# A helical minibinder on a beta-propeller

The binder covers a surface built mostly of beta strands, where aromatic and aliphatic side chains lie beside charged ones. This surface belongs to a six-bladed beta-propeller from Chloroflexota, and the 69-residue binder meets it mainly with helices 1 and 3.

Target sequence, possibly a single domain: MQKRISETSVAVDEIAQGGSRDIWVSVGYGANLVHRYSRDGGYNFTIDGSHGAGHFNCPHGIFIDRRRDLPELYVADRANSRIQVFDLEGRLIWSFGSDF

Starting binder: PSVMDRAFRRLIQAVIRIRDGDPSALAEVERALEEMAREYRAQGLEKEVANLRAFVSRARRLREEAERR

The predicted pose of the binder on its target:
Amino acid sequence: MQKRISETSVAVDEIAQGGSRDIWVSVGYGANLVHRYSRDGGYNFTIDGSHGAGHFNCPHGIFIDRRRDLPELYVADRANSRIQVFDLEGRLIWSFGSDF
Amino acid sequence: PSVMDRAFRRLIQAVIRIRDGDPSALAEVERALEEMAREYRAQGLEKEVANLRAFVSRARRLREEAERR
Repeated sequence: MQKRISETSVAVDEIAQGGSRDIWVSVGYGANLVHRYSRDGGYNFTIDGSHGAGHFNCPHGIFIDRRRDLPELYVADRANSRIQVFDLEGRLIWSFGSDF
Repeated sequence: PSVMDRAFRRLIQAVIRIRDGDPSALAEVERALEEMAREYRAQGLEKEVANLRAFVSRARRLREEAERR
């Protein structure tokens, strides 16, 4: 059994919520990246947090919130004790817990 | 969805409420992180527990500061 030390987490930008079906994948433990793919598997881009509140450290859970006009990507930047929030182009909107 | 997945969703919903101007949701952030830490500890994943304990401590400090105002 993989004891929740999986290096990846996946979020799909669901059509039911107005999404594109693009697929967002976080990769922890070593790589520390979040990738965006189109629904057909084509690679779009990667963010590493450096243009946000700082480089990711063991990012894990990711979540897309489309209840606002501007959709938002939430990344659990676990080893940095924060959540970083981006637009779907990878630009930082806000962070929670990151005061250092 | 797993217990961990549900706890993570609770965490994010609380953070969204804080962003929407409801700082009382800080208590739920703290609670959700503690639940996640308990789940990792039950699975023997002590590194993950340590990471979440640091996050819990940070969330607790924020809640206490908000309550002093």

All structures and effects here are computed, not measured by experiment. Each mutant is made from the running best and compared with it.

## The faces of the three helices

Binder F55, in helix 3, packs against target S81, R82, I83 and F96. Is F55M predicted to weaken or strengthen association with the target?

Result: Neither, so it is not kept. The binder shifts, and methionine lies against target F96 and G97. Helix 1 gains contacts with target H60 and I83 while others with G61 and F96 disappear, and these changes may cancel.

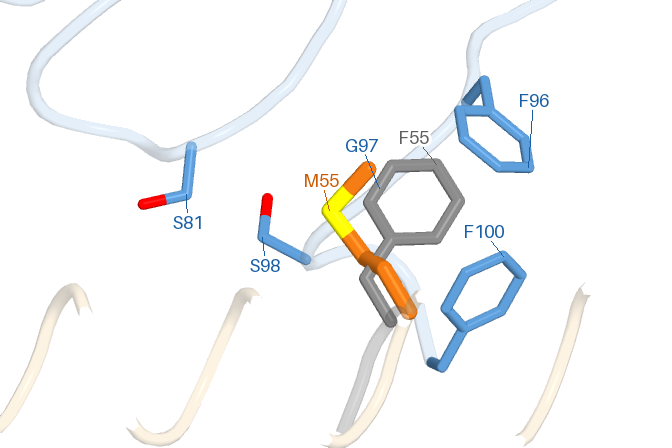
F55M near target S81, F96 and G97, with the old binder overlaid on the new pose, the old side chain gray, the new one orange and target residues blue. In every panel, a dashed line is a polar contact in that particular model; the discussion ignores those that don't recur across predictions.

Binder L11, in helix 1, only grazes target I83. Is the L11M mutant predicted to hold on as well as before?

Result: No, less well. No reliable pose emerges, which so slight a contact does not explain.

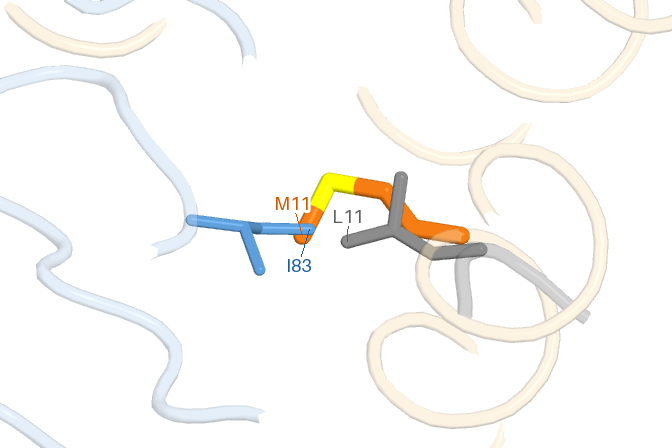
L11M beside target I83.

Binder R58, in helix 3, rests on target S81 and G97 and hydrogen-bonds to the G97 backbone. Which way does predicted affinity move with R58H?

Result: Upward, making this the running best. Histidine keeps the backbone bond and packs on target F96, where a compact ring may fit well. The binder also shifts, trading several contacts and gaining a hydrogen bond from its R19 to target Y74, so the benefit may not be purely local.

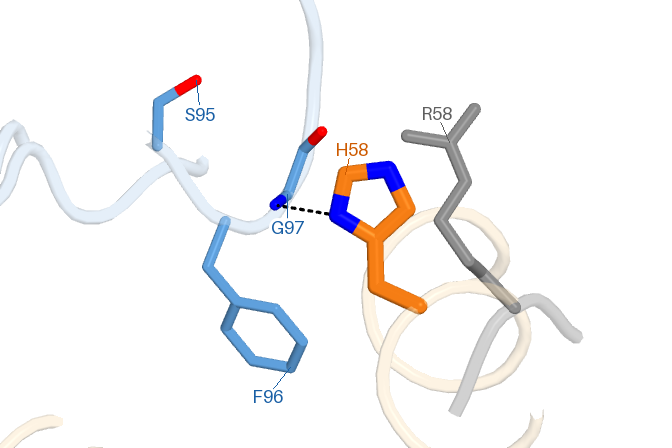
R58H near target S95, F96 and G97, with the old binder overlaid on the new pose.

Binder Y40, in helix 2, brushes target R78 and S81. Does Y40F weaken or strengthen the modelled association?

Result: It weakens it, leaving no dependable pose. The lost hydroxyl may suit these polar neighbors, though the contacts cannot establish that.

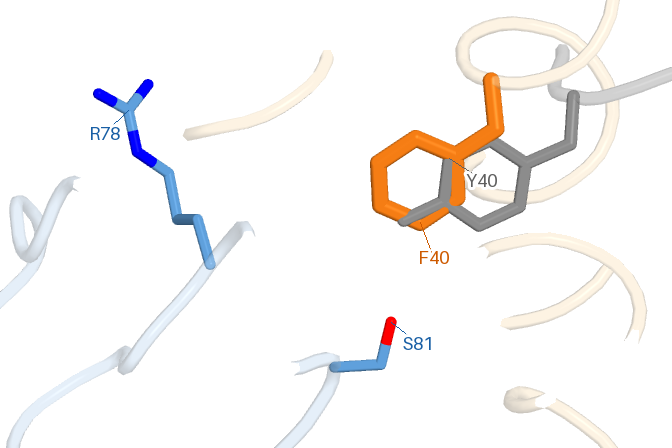
Y40F near target R78 and S81.

Binder F8, in helix 1, packs on target A76, R78 and I83, while binder F55 now meets target S81, R82, F96 and G97. With F8W and F55M together, is the binder expected to hold on as well?

Result: Yes, and even better, so both mutations carry forward. Tryptophan spans target A76, R78, S81 and R82, and methionine touches S81, F96 and G97. The broader ring plausibly helps, since F55M alone was neutral, but that was on another background and F8W is never tested alone.

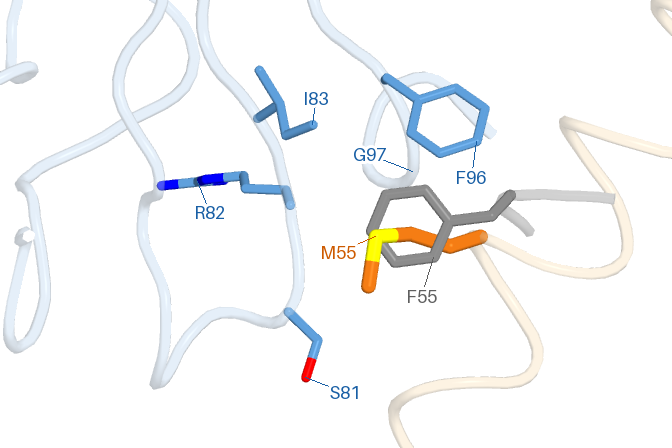
F55M, from the double mutant, among target S81, R82, I83, F96 and G97.

## Around the target's W94 and F96

Binder L62, in helix 3, lies against both target W94 and F96. Where does predicted affinity go with L62V?

Result: Downward. Valine only grazes target W94 and is probably too short to bridge the two rings.

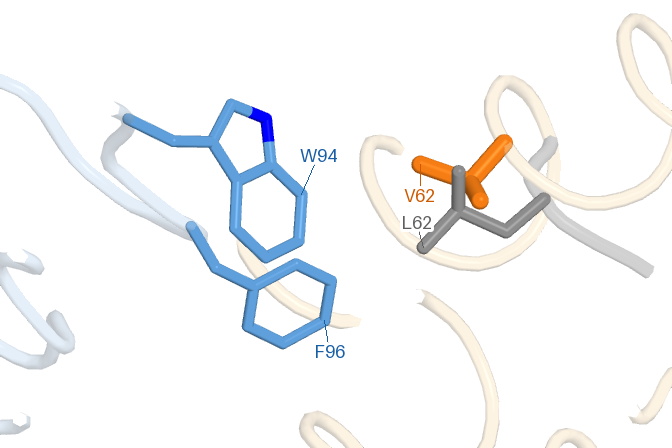
L62V beside target W94 and F96.

Binder A59, also in helix 3, touches target F96, which L62 contacts along with W94. Do A59V and L62A together weaken or strengthen predicted binding?

Result: They weaken it greatly, and no convincing pose remains. Valine may crowd target F96 while alanine leaves a gap, but the effects cannot be separated.

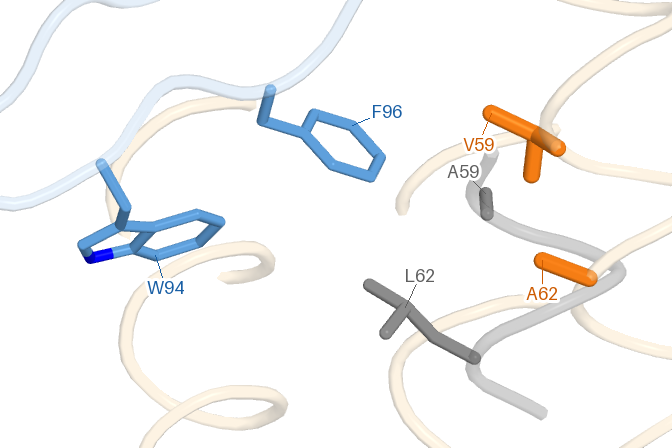
A59V and L62A near target W94 and F96.

Binder R19, in helix 1, forms a salt bridge with target E72, hydrogen-bonds to Y74 and packs on W94. It also contacts target R68, including a backbone hydrogen bond, despite their like charges. Does the R19Y mutant hold on as well in the model?

Result: No, far less well, with no trustworthy pose. Tyrosine cannot form the salt bridge, which probably outweighs any relief from repulsion.

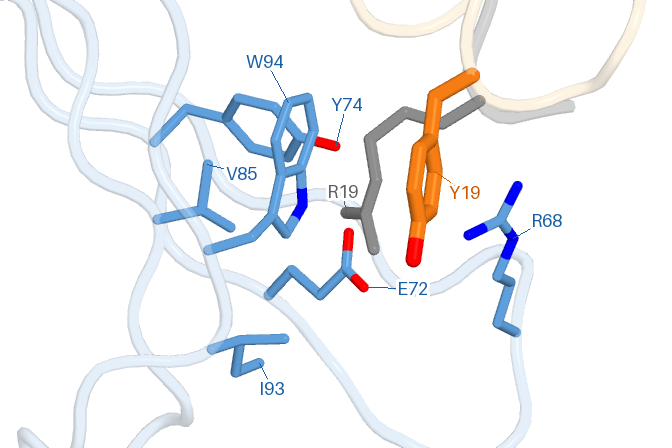
R19Y near target R68, E72, Y74 and W94.

In helix 3, binder A59 contacts target F96, and binder R61 forms a salt bridge with target D99. Which direction does computed affinity take with A59V and R61I?

Result: Sharply downward, without a reliable pose. Isoleucine removes the pairing charge, and valine is bulkier than alanine and less suited to helices. Either could be responsible.

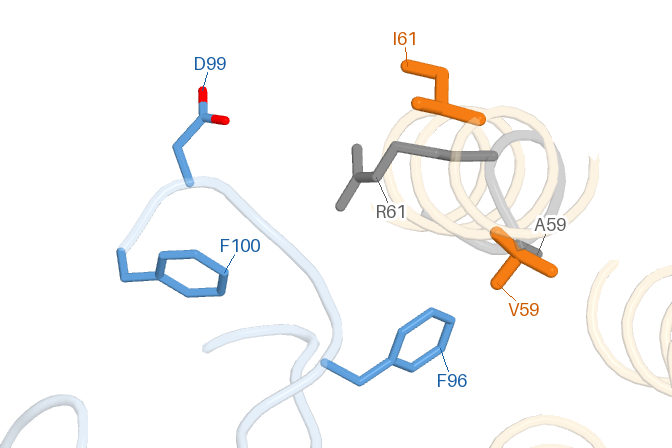
A59V and R61I near target F96, D99 and F100.

Binder L62 bridges target W94 and F96. Does L62F weaken or strengthen the predicted association?

Result: It weakens it greatly. Phenylalanine packs on target W94 but loses F96, suggesting that shape matters here as well as hydrophobicity.

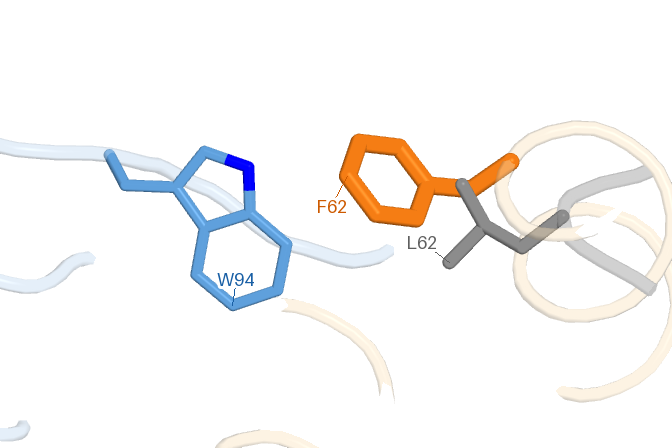
L62F beside target W94, with the old binder overlaid on the new pose.

Binder V15, in helix 1, nestles against target I83, W94 and F96, while binder N51, in helix 3, skims target S81. Is the V15F, N51L mutant predicted to hold on as well?

Result: No, much less well, and its pose is uncertain. Phenylalanine may overfill the space valine occupies, though the loss of polar asparagine could contribute.

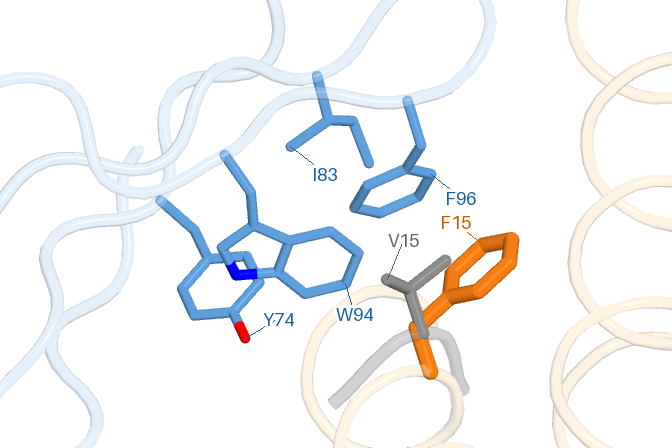
V15F among target Y74, I83, W94 and F96.

## The F63 patch and the far end of helix 3

Binder Q13, in helix 1, rests on target F63. Which way does modelled affinity move with Q13R?

Result: It stays about level, and the running best is unchanged. Arginine hardly touches target F63, so this contact seems to matter little.

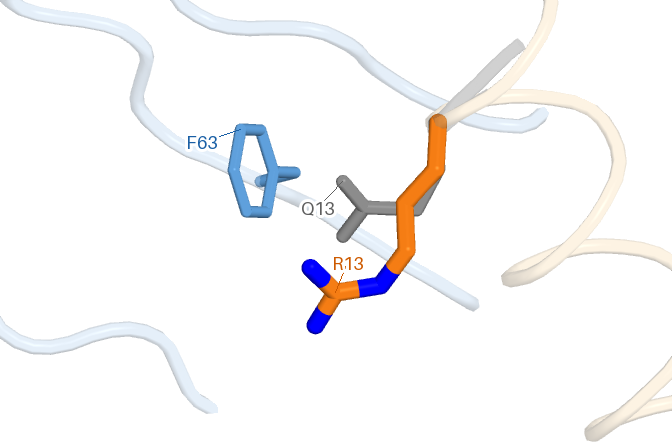
Q13R beside target F63.

Binder L62 sits on the rings of target W94 and F96. Is L62K expected to weaken or strengthen binding?

Result: It weakens it severely, and no credible pose is found. A charged tip probably suits this nonpolar patch poorly.

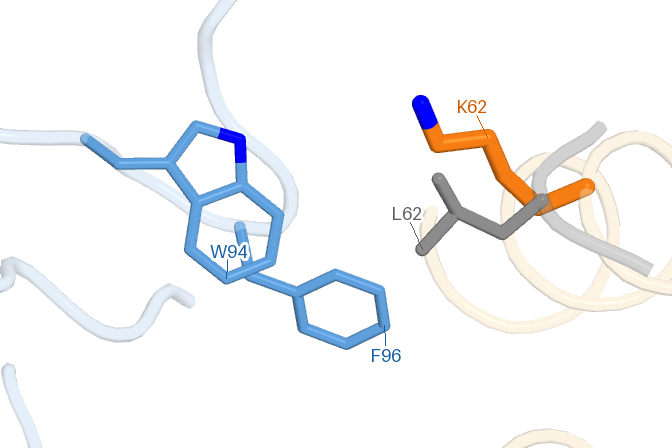
L62K near target W94 and F96, with the mutant overlaid on the earlier design's pose.

Binder R9, in helix 1, has no consistent contact with the target. Is the R9M mutant predicted to hold on as well?

Result: Yes, and even better, so it becomes the running best. Methionine packs on target G61 and F63, probably extending the nonpolar interface. Binder D5, W8 and N51 also gain packing on target H60, I83 and S81, respectively.

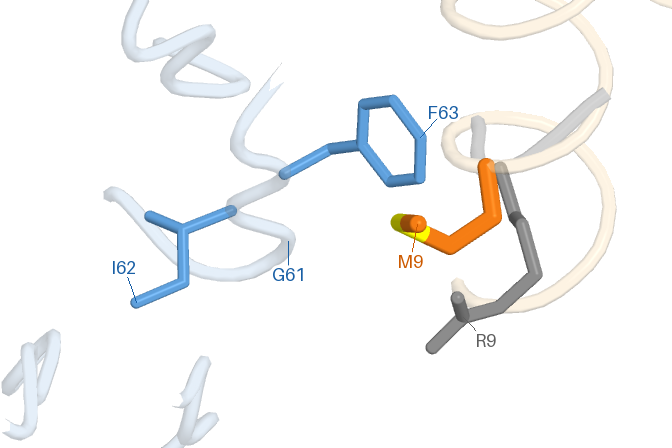
R9M near target G61, I62 and F63.

## Polar edges of the interface

Binder A27, in helix 2, makes no lasting target contact, while binder N51 now packs on target S81. Where does predicted affinity go with A27S and N51G?

Result: Downward. Serine likewise makes no steady contact, glycine scarcely reaches target S81, and binder M9 loses target G61. Both mutations could also loosen their helices, so neither can be singled out.

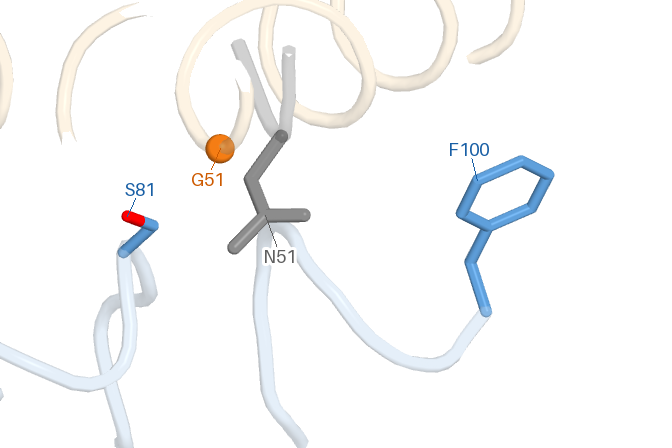
N51G near target S81 and F100.

With M9 present, binder R19 pairs with target E72, hydrogen-bonds to Y74 and packs on R68 and W94. Does R19Y weaken or strengthen the computed association on this background?

Result: It weakens it greatly. Tyrosine packs on target R68 and W94, but the bonds to E72 and Y74 vanish, and binder M9 and M55 lose target G61 and R82, respectively. Packing apparently cannot replace arginine's polar bonds.

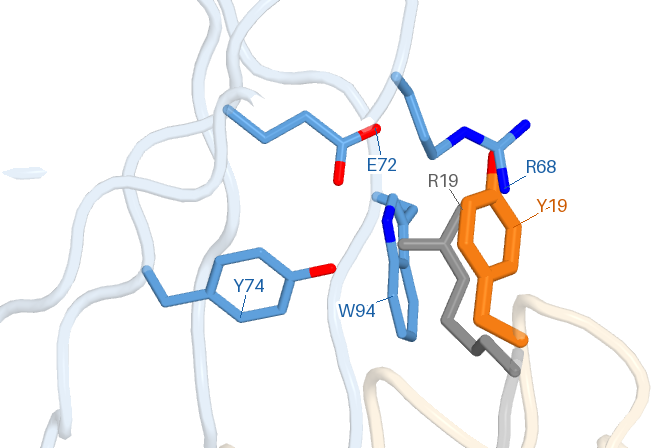
R19Y among target R68, E72, Y74 and W94.

## What the target wants

The overall best carries F8W, R9M, F55M and R58H, and is predicted to bind far better than the start, with a confidently modelled interface.

Final binder: PSVMDRAWMRLIQAVIRIRDGDPSALAEVERALEEMAREYRAQGLEKEVANLRAMVSHARRLREEAERR

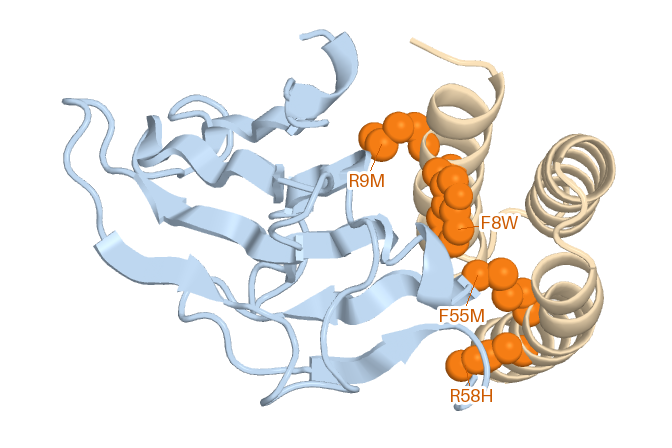
The whole final complex, with the target pale blue, the binder pale orange and the side chains that differ from the start as orange spheres.

The predictions favor closely fitted nonpolar side chains on target W94 and F96: leucine at binder position 62 and, on less direct evidence, valine at 15 and alanine at 59. Beside them, they favor histidine at 58, bonded to the target G97 backbone, and accept methionine at 55.

Along helix 1, they favor methionine at 9 against target F63 and probably a broad aromatic at 8, between target A76, R78 and I83. Arginine at 19 supplies the bonds to target E72 and Y74. Binder I12 and I16 pack on target F63 and Y74, and binder D5 and D20 pair with target arginines, though these four are untested.

The predictions argue against shrinking, enlarging or charging binder position 62, replacing R19 with tyrosine, or assuming that lightly touching residues such as L11 and Y40 can be changed freely.